# An antibody on a helical sigma-factor surface

## The surface being covered

The target is an RNA polymerase ECF-type sigma factor from bacteria, perhaps one domain of it. The binder is an antibody Fv lying across several target helices. Greasy residues (F9, I10, I13, I42, I43, W46) line one side of this surface, acids (E32, D33, D36, E38, E40) crowd the other, and F73 sits near a loop carrying R75 and K76. Everything said here about structure or binding is computed, not measured.

HC and LC mark the binder's heavy and light chains; a residue with neither label is the target's. Numbering runs sequentially along each chain.

Target sequence: MMVNKKEQFIRTIDEHKKIIYKIVNSYCQNKEDRKDLEQEIIIQLWNSFDNYNSDYKYSTWMYRIALNVAISFYRKEKNGLLKMTFIMKNLFLK
Starting design: VH: EVQLQQSGPELVKPGASVKMSCKASGYTSRFYRMHWNKQSHGKSLEWIGYIVASYGNTGYNHKFKGKATLTVDKSSSTAYMDVRTLTSEDSAVYYCGRTRSGIIMYWGQGTTLTVSS VL: DVLMTQTPLSLPVSLGDQASISCRSSQTLSSLPWIHNLEWYLQKPGQSPKLLIYKVSNRASGVPDRFSGSGSGTDFTLKISRVEAEDLGVYYCFQHFLNTYTFGGGTKLEIK

In silico complex, binder last:
Amino acid sequence: MMVNKKEQFIRTIDEHKKIIYKIVNSYCQNKEDRKDLEQEIIIQLWNSFDNYNSDYKYSTWMYRIALNVAISFYRKEKNGLLKMTFIMKNLFLK
Amino acid sequence: EVQLQQSGPELVKPGASVKMSCKASGYTSRFYRMHWNKQSHGKSLEWIGYIVASYGNTGYNHKFKGKATLTVDKSSSTAYMDVRTLTSEDSAVYYCGRTRSGIIMYWGQGTTLTVSS
Amino acid sequence: DVLMTQTPLSLPVSLGDQASISCRSSQTLSSLPWIHNLEWYLQKPGQSPKLLIYKVSNRASGVPDRFSGSGSGTDFTLKISRVEAEDLGVYYCFQHFLNTYTFGGGTKLEIK
């Protein structure tokens, strides 16, 4: 009852932050771009936090959003179609 | 070296809209935020919002939501801010600021907007 | 919304003095710097702002070591160990939490 939405969000991110690092490192080699991609993932997670469906684990929810942002990032880059195809193949072959 | 060149000064009447620009040149990172800030004469800096250049997502200060609209043209490396329904309270210098590693590192020279009858 | 209270509003000094500027947030910074962070900017007369300190305590490239930042939680401090003429201007703290950013009210550093 004492935990507010912002505190709950921060704790959830801190508990599962390795998911974000793993996805960012898989899709982005430039260290400065990684920092900006991480920040965008966090913002999109925050924007969707009120819509979190408790039928899913936080880790699943975070993975889905982080992946969608990372894929969208590669689609927006120069040569994004080629990079997107490579990323999608790696995701499906697992 | 990143340089940000903003559009020239604007003198406009109340009720009009203005669209100012901020063109980035030099080092080109594809994934950065362009922030916009307001400074009324003799007053403090005030954050308006940002746009993610590669992605188009925006974040706004609630005070400016509906007042300012941020857009980007990636082909020309130019960010735009449209300020609508101008009043004398909108008279200010407006700065663009580009991030590197999530931190505003590069600033434009400012665009002076004067709203006068 | 997050409020940033910056004190003092005006700080008259003699050259060579130590100067100290405080910034207090209405919201506690977290341990996750991409969620919550604090920067310091200097705006010299007639110029655009320039970055001095990022992530509370890291000096930007080219910033002299007489500038230092510190703080945690809600309270942050910028110190100048020996004020020089080129240090004059208005100092701003700048905090962000997620997609929301807030400037402090500014501190004008000026010669007595």
């Amino acid at each position: 009852m004492m935990v507010n939405k912002k505190e709950q969000f921060i704790r959830t991110i801190d508990e599962h932050k390795k998911i974000i690092y793993k996805i960012v490192n898989s899709y982005c080699q430039n260290k400065e771009d990684r920092k900006d991609l991480e920040q965008e993932i966090i913002i999109q997670l925050w924007n969707s936090f009120d819509n979190y469906n408790s039928d899913y684990k936080y880790s699943t929810w975070m993975y889905r959003i982080a992946l969608n942002v990372a894929i969208s990032f590669y689609r927006k880059e120069k040569n994004g179609l080629l990079k997107m195809t490579f990323i999608m193949k790696n995701l499906f072959l697992k | 070296e990143v340089q940000l060149q903003q559009s020239g000064p604007e003198l406009v009447k109340p009720g009009a809209s203005v669209k100012m620009s901020c063109k980035a040149s030099g080092y080109t990172s594809r994934f950065y935020r362009m922030h916009w800030n307001k400074q009324s004469h003799g007053k403090s800096l005030e954050w308006i919002g940002y746009i993610v250049a590669s992605y188009g997502n925006t974040g706004y200060n609630h005070k400016f939501k509906g007042k300012a609209t941020l857009t980007v043209d990636k082909s020309s490396s130019t960010a735009y801010m449209d300020v609508r329904t101008l009043t004398s309270e909108d008279s200010a210098v407006y700065y663009c600021g580009r991030t590197r590693s999530g931190i505003i590192m590069y600033w434009g020279q400012g665009t002076t907007l004067t709203v006068s009858s | 919304d997050v409020l940033m209270t910056q004190t003092p509003l005006s700080l008259p000094v003699s050259l060579g003095d130590q100067a100290s500027i405080s910034c207090r947030s209405s919201q506690t910074l977290s341990s996750l710097p991409w969620i919550h962070n604090l920067e310091w900017y200097l705006q010299k007369p007639g110029q655009s702002p320039k970055l001095l300190i990022y992530k509370v305590s890291n000096r930007a490239s080219g910033v002299p070591d007489r500038f230092s930042g510190s703080g945690s939680g809600t309270d942050f401090t910028l110190k100048i160990s020996r004020v020089e003429a080129e240090d004059l201007g208005v100092y701003y703290c700048f905090q962000h939490f997620l997609n929301t950013y807030t400037f402090g009210g500014g501190t004008k550093l000026e010669i007595k």

## The acidic side and the greasy groove

Q: Is the mutant HC V52→K, HC R100→N, LC W34→F, LC N99→Y a gain-of-affinity substitution on the starting design?

A: No, it is predicted to reduce affinity greatly, so the start remains the best design so far. There, HC R100 (CDR-H3) forms a salt bridge with E32. LC W34 (CDR-L1) packs among I13, K17, I20, Y21 and I42 and hydrogen-bonds to E38. LC N99 (CDR-L3) packs on I43, and HC V52 (CDR-H2) only grazes E40. The mutant has no reliable predicted placement, so its contacts cannot be read or the culprit singled out.

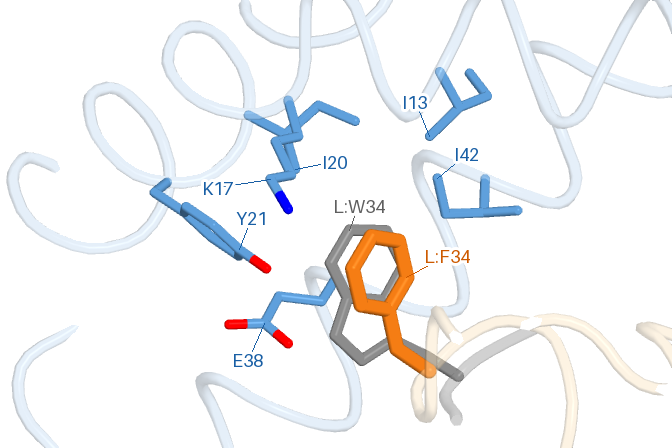
LC W34→F near I13, K17, I20, Y21, E38 and I42, with the old side chain gray, the new one orange and the target blue. The close-ups each come from a single predicted structure, whose polar contacts are dashed; the text follows the consensus of the predictions, so the two can differ.

Q: Tag the mutant HC R33→A, HC N57→D, HC S101→L, LC S30→D: better, worse or tie?

A: Worse, by prediction; the start is kept. HC R33 (CDR-H1) gives up its salt bridge with E40 and its contact with Q39, and alanine replaces neither. At HC 57 (CDR-H2), a hydrogen bond to E40 becomes one to Q44. LC D30 (CDR-L1) loses serine's packing on I10. HC L101 (CDR-H3) does gain packing on E32 and K35. Removing a positive charge from beside acids is a likely part of the cost.

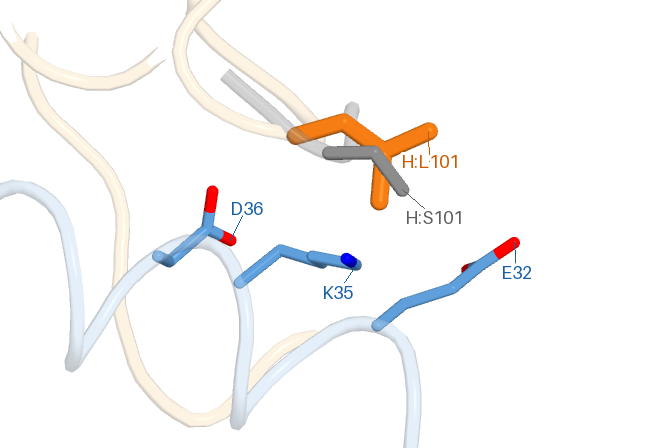
HC S101→L beside E32, K35 and D36.

Q: If HC F31→G and LC Y101→F were the only differences from the best design so far, would binding remain the same?

A: No, it is expected to increase greatly, and this mutant becomes the best design so far. HC F31 (CDR-H1) packs on D36, L37, E40 and F73; glycine only brushes that area. LC Y101 (CDR-L3) trades a hydrogen bond to Q39 for phenylalanine's packing on I43. HC Y50 now hydrogen-bonds to E40, though HC R33 loses its salt bridge there. A greasy ring plausibly suits I43, but the two mutations are not separated.

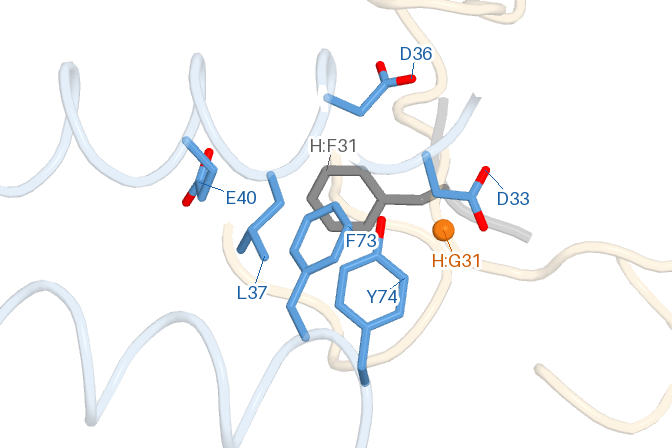
HC F31→G near D33, D36, L37, E40, F73 and Y74.

Q: What does the mutant LC I35→S, LC L98→M do to the strength of the complex?

A: It weakens it, according to the model, and is not carried forward. LC S35 (CDR-L1) still touches I10. LC M98 (CDR-L3) keeps F9 and W46 and adds I42, but lets go of K6. Across the interface, HC Y50 loses E40 and I43, while HC R33 regains its salt bridge with E40. Polar serine is probably a poorer match than isoleucine for greasy I10.

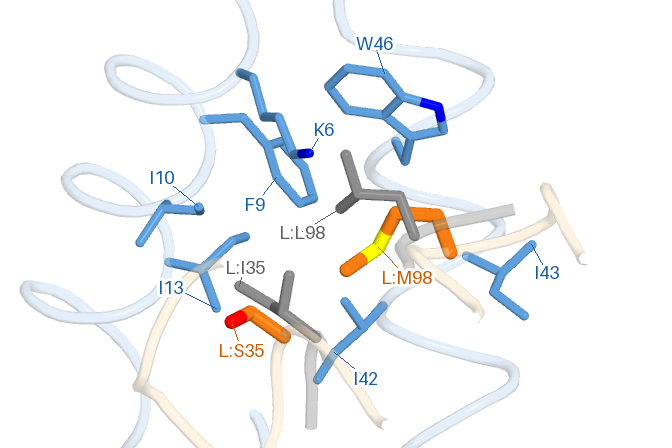
LC L98→M and LC I35→S near K6, F9, I10, I13, I42, I43 and W46.

## The CDR-H2 loop and its neighbours

Q: Characterise the effect of HC S54→F, HC G102→N, LC L32→G and LC L98→A on binding to the target.

A: Unfavourable: predicted binding suffers badly, and the best design so far stands. In it, HC S54 (CDR-H2) hydrogen-bonds to the backbone of F73, and the backbone of HC G102 (CDR-H3) bonds to D36 and Q39. LC L32 packs on D14, and LC L98 on K6, F9 and W46. The mutant's placement is too uncertain to compare. Alanine at LC 98 offers less greasy surface to F9 and W46, which may contribute.

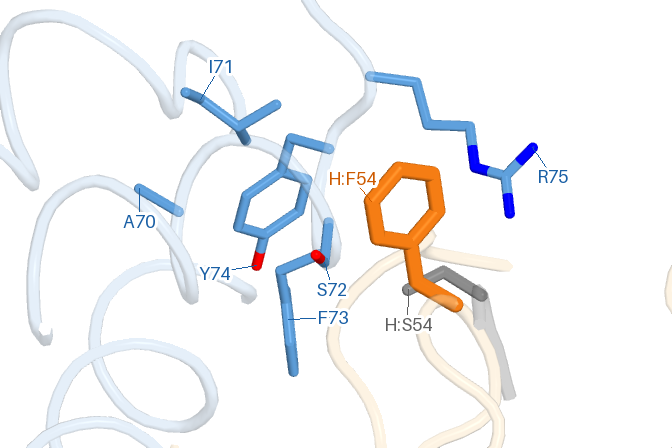
HC S54→F laid onto the earlier design's pose, near A70, I71, S72, F73, Y74 and R75.

Q: Is the mutant HC R100→N, LC N37→L a gain-of-affinity substitution?

A: No, predicted affinity is about unchanged, and the best design so far is retained. HC N100 still packs on E32 but lacks the arginine's salt bridge. LC 37 (CDR-L1) grazes Q39 with either side chain. HC S54 adds packing on F73. The charge pair with E32 therefore seems dispensable in this setting, unless the other changes compensate.

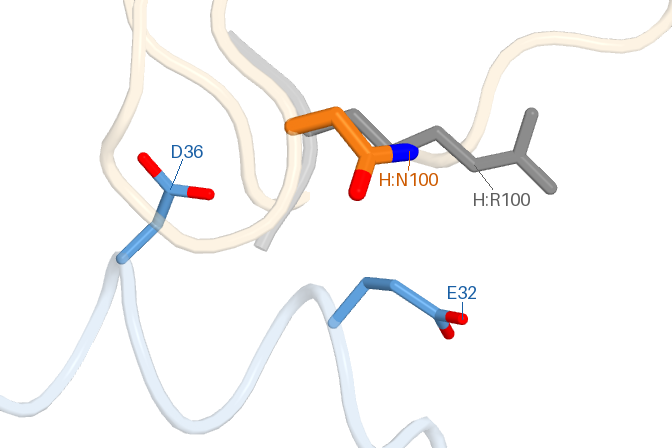
HC R100→N near E32 and D36.

Q: Tag the mutant HC Y55→S, LC F101→N: better, worse or tie?

A: Far worse, the model predicts, so neither mutation is kept. HC Y55 (CDR-H2) hydrogen-bonds to E40 and packs on S72 and F73; serine merely skims E40 and S72. LC F101 packs on I43, whereas asparagine finds no lasting partner. The hydrogen bonds from HC Y50 to E40 and HC T99 to D36 also go. Polar asparagine probably suits greasy I43 badly.

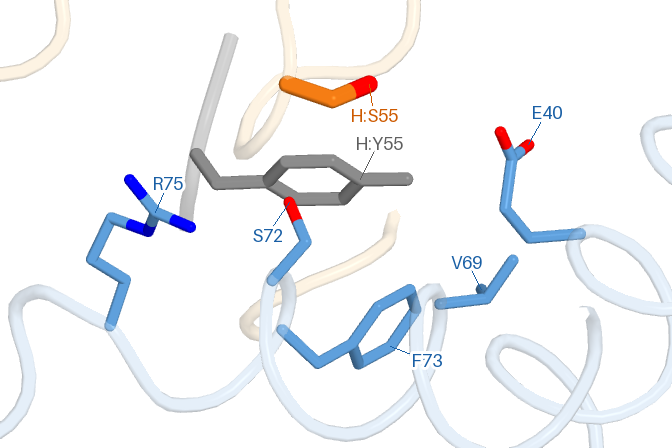
HC Y55→S near E40, V69, S72, F73 and R75.

Q: If HC Y27→K, HC Y32→R, HC N57→Y and LC N99→M were the only differences from the best design so far, would binding remain the same?

A: No, it is expected to decrease sharply; the earlier design holds. HC K27 (CDR-H1) loses tyrosine's hydrogen bond to E32, but HC R32 gains salt bridges with E32 and D33. HC Y57 packs on E40 and Q44 instead of hydrogen-bonding to E40. LC M99 adds I43 but loses the hydrogen bond to N47, and LC W34 lets go of Y21 and E38. With gains and losses mixed, the contacts explain the size of the drop only in part.

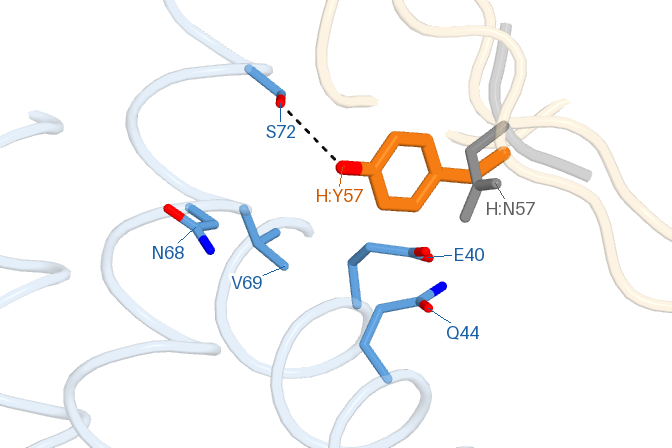
HC N57→Y near E40, Q44, N68, V69 and S72.

Q: What does the mutant HC S54→N, LC L32→I do to the strength of the complex?

A: It weakens it, by prediction, and is set aside. Yet HC N54 keeps the hydrogen bond to the backbone of F73, and LC I32 packs on I10 as well as D14. Nothing in these contacts accounts for the loss.

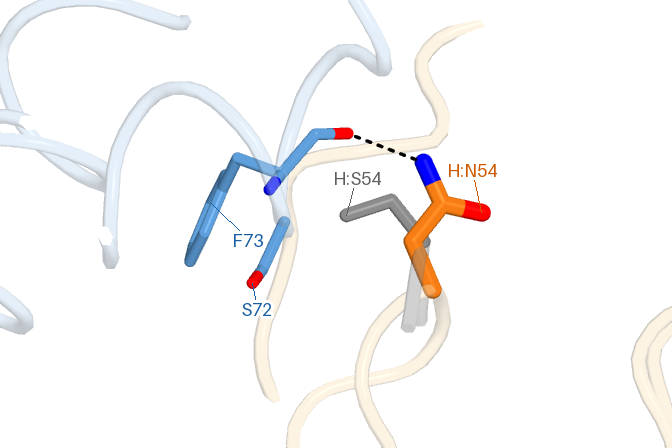
HC S54→N near S72 and F73.

Q: Characterise the effect of HC Y55→I, LC Q27→L, LC L32→I and LC L98→N on binding to the target.

A: Unfavourable: predicted binding falls heavily, leaving the best design so far in place. That design uses HC Y55 against E40, S72 and F73, LC Q27 (CDR-L1) for a hydrogen bond to K6, LC L32 against D14, and LC L98 against K6, F9 and W46. No dependable arrangement emerges for the mutant. Polar asparagine facing F9 and W46 is one plausible problem among four mutations.

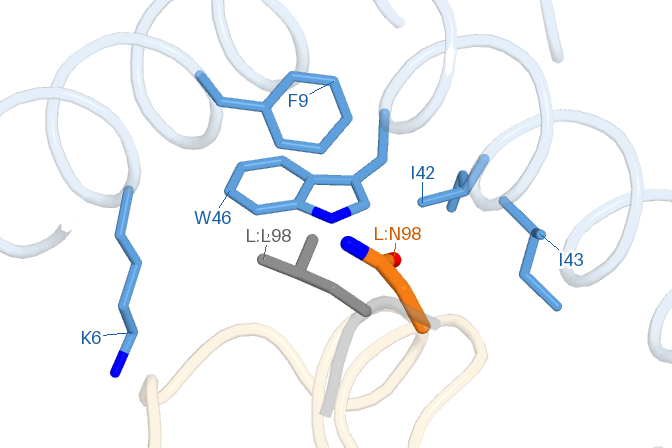
LC L98→N near K6, F9, I42, I43 and W46.

## E40, K6 and the residues around them

Q: Is the mutant HC Y50→K, LC L32→H a gain-of-affinity substitution?

A: No, affinity is predicted to stay about the same, and the best design so far is unchanged. HC Y50 (CDR-H2) hydrogen-bonds to E40 and packs on it and I43; lysine makes a salt bridge with E40 instead. LC H32 only skims D14, where leucine packs. HC R33 gains a salt bridge with D36. Lysine's positive charge can plausibly stand in for tyrosine beside an acid.

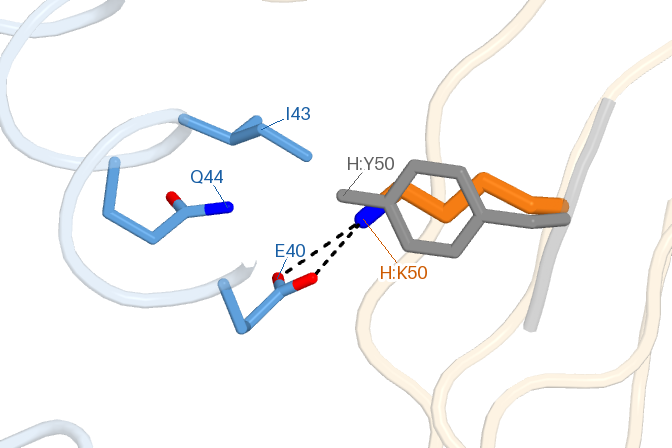
HC Y50→K near E40, I43 and Q44.

Q: Tag the mutant LC Q27→Y, LC L32→H: better, worse or tie?

A: Tie, as far as the model can tell, so the existing design continues. LC Q27's hydrogen bond to K6 gives way to tyrosine packing on the same lysine. LC H32 leaves D14 and lightly touches Y21. An aromatic ring can sit well against a lysine, which may be why little changes.

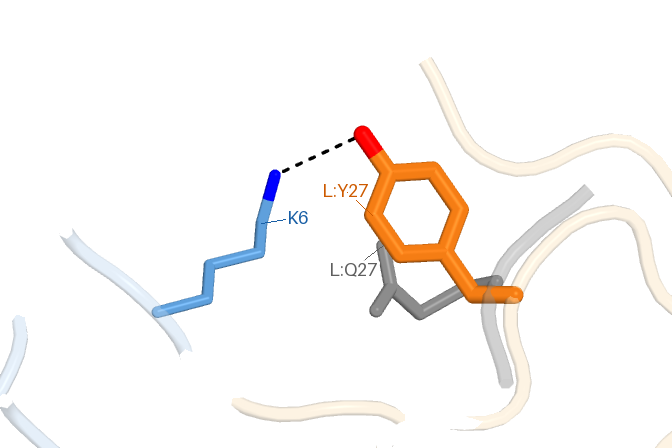
LC Q27→Y near K6.

Q: If HC G31→Q, HC V52→M, HC S54→L and LC F97→W were the only differences from the best design so far, would binding remain the same?

A: No, a decrease is predicted, and none of the four is adopted. HC Q31 packs on D33 and F73, where glycine barely reaches. HC M52 keeps E40 but drops F73. HC L54 packs on F73, K76 and E77 while losing serine's hydrogen bond to the F73 backbone. LC W97 (CDR-L3) adds I10 to K6. The extra contact brings no predicted benefit, for reasons the contacts leave open.

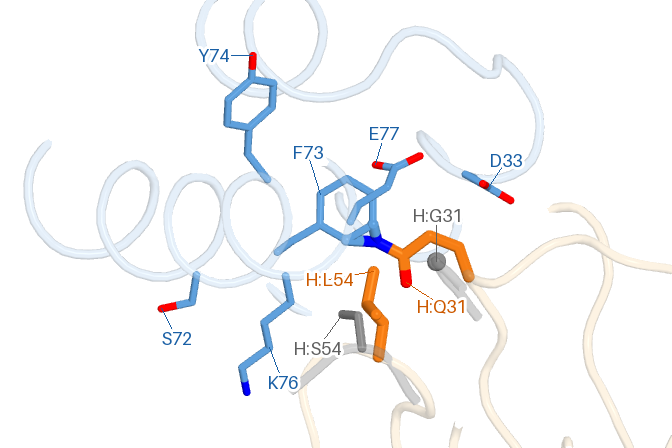
HC G31→Q and HC S54→L near D33, S72, F73, Y74, K76 and E77.

Q: What does the mutant HC T99→L, LC L32→F, LC F97→M, LC L98→Y do to the strength of the complex?

A: It weakens it greatly in the prediction, and the best design so far survives. There, HC T99 (CDR-H3) hydrogen-bonds to D36, LC L32 packs on D14, LC F97 on K6, and LC L98 on K6, F9 and W46. The mutant's binding pose cannot be trusted. Leucine's side chain cannot hydrogen-bond to D36, a possible but unisolated cost.

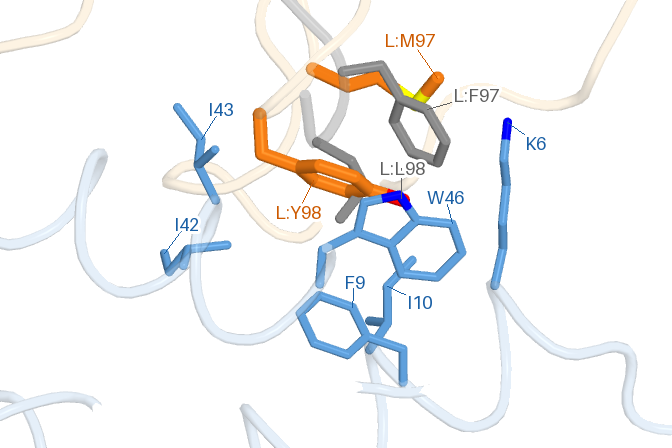
LC L98→Y and LC F97→M near K6, F9, I10, I42, I43 and W46.

## CDR-H1, CDR-H2 and the light-chain core

Q: Characterise the effect of HC G31→I, HC S54→W, HC Y55→N and HC G102→A on binding to the target.

A: Favourable: predicted binding improves, and all four mutations enter the best design so far. HC I31 packs on D33, D36, L37 and F73. HC W54 packs on V69, S72 and F73, replacing serine's hydrogen bond. HC N55 keeps the bond to E40 but not the packing on S72 and F73. HC A102 packs on K35 and D36 and keeps its backbone bond to D36. A compact greasy side chain at HC 31 plausibly suits F73, though credit remains shared.

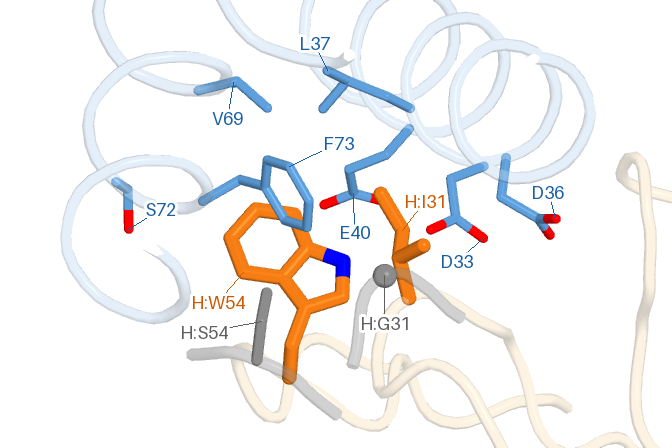
HC S54→W and HC G31→I near D33, D36, L37, E40, V69, S72 and F73.

Q: Is the mutant HC R33→T, HC N57→Q, LC S30→D, LC F97→T a gain-of-affinity substitution?

A: No, it is predicted to reduce affinity greatly and is not kept. HC R33 packs on Q39; threonine just grazes D36. HC Q57 turns from E40 to Q44. LC D30 loses I10, and so does LC T97, which retains K6. Swapping arginine for an uncharged residue near D36 and E40 probably hurts, alongside the other changes.

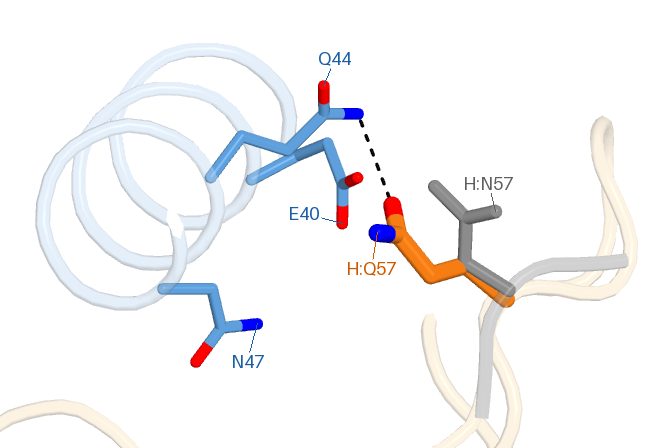
HC N57→Q near E40, Q44 and N47.

Q: Tag the mutant HC W54→S, LC W34→L, LC I35→V, LC H96→F: better, worse or tie?

A: Better, the model predicts, and this becomes the best design so far. HC S54 restores the hydrogen bond to the F73 backbone but gives up tryptophan's packing. LC L34 keeps I13, Y21, E38 and I42, without tryptophan's hydrogen bonds to E38 and Q39. LC V35 packs on I10 and I42. LC F96 (CDR-L3) packs on Q39 and I43, and HC R33 gains a salt bridge with D36. The greasy ring at LC 96 likely suits I43, but the gain belongs to the set.

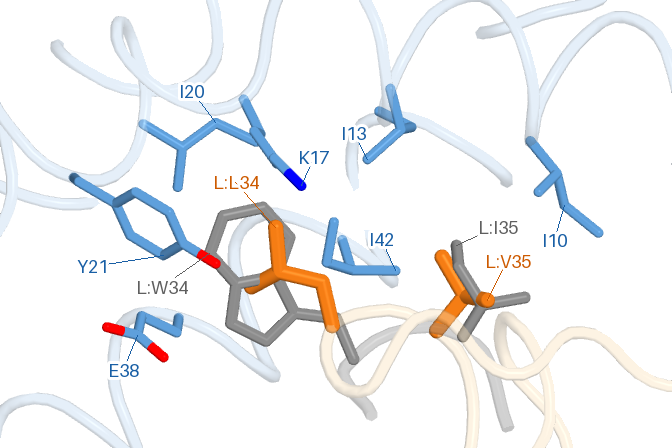
LC W34→L and LC I35→V near I10, I13, K17, I20, Y21, E38 and I42.

Q: If HC R30→Y, HC R100→K, LC V35→I and LC F96→I were the only differences from the best design so far, would binding remain the same?

A: No, it is expected to decrease, so the previous design is kept. HC 30 (CDR-H1) has no steady partner either way, and HC K100 preserves the salt bridge with E32. LC I35 only skims I13 and I42, and LC I96 loses Q39 and I43 altogether. HC R33 also drops its salt bridge with E40. Losing the ring at LC 96 is a plausible contributor.

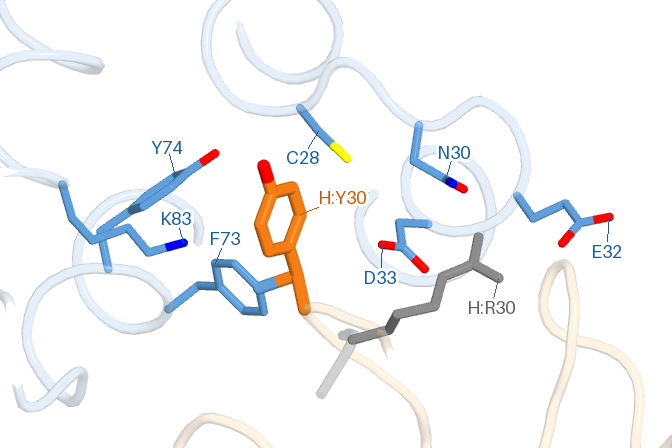
HC R30→Y near C28, N30, E32, D33, F73, Y74 and K83.

The overall best is therefore the mutant with HC S54, LC L34, LC V35 and LC F96, predicted to bind far better than the start.

Final design: VH: EVQLQQSGPELVKPGASVKMSCKASGYTSRIYRMHWNKQSHGKSLEWIGYIVASNGNTGYNHKFKGKATLTVDKSSSTAYMDVRTLTSEDSAVYYCGRTRSAIIMYWGQGTTLTVSS VL: DVLMTQTPLSLPVSLGDQASISCRSSQTLSSLPLVHNLEWYLQKPGQSPKLLIYKVSNRASGVPDRFSGSGSGTDFTLKISRVEAEDLGVYYCFQFFLNTFTFGGGTKLEIK

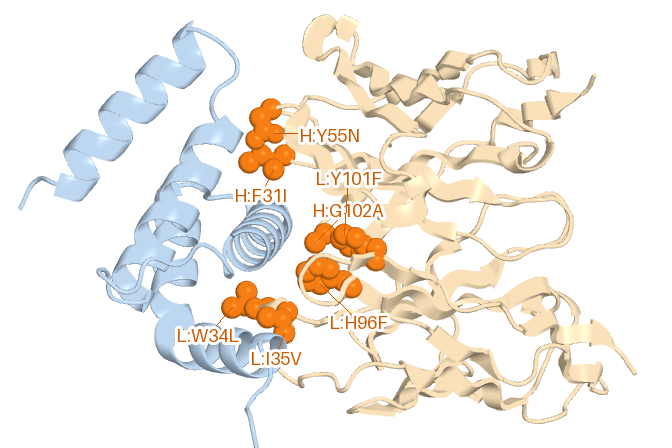
The whole final complex, with the target pale blue, the binder pale orange and the side chains that differ from the start shown as orange spheres.

## What this target wants from a binder

The predictions favor a greasy light-chain face and a polar, partly positive heavy-chain face. Most mutations were tested in groups, so these lessons are leanings.

Against F9, I10, I42, I43 and W46, they favor leucine at LC 98, where methionine, alanine, asparagine and tyrosine all appear only in losing mutants. Phenylalanine looks suited to LC 96, 97 and 101, and leucine and valine serve at LC 34 and 35. LC 32 seems more forgiving, since histidine there appears in two ties.

Against the acids, arginine at HC 33 is the charge to keep: alanine and threonine both accompany losses. HC 50 can apparently meet E40 as tyrosine or lysine, while the charge at HC 100 may be optional. HC T99 supplies a hydrogen bond to D36, and asparagine at HC 57 outlasts every replacement tried.

Near F73, the final design pairs isoleucine at HC 31 with serine at HC 54. Tryptophan at HC 54 also appears in an improved mutant, so that preference is not absolute.

What to avoid, on these predictions, is polar side chains facing the greasy groove, an acid at LC 30, and loss of positive charge at HC 33. Added bulk or contact alone is no sign of a better design.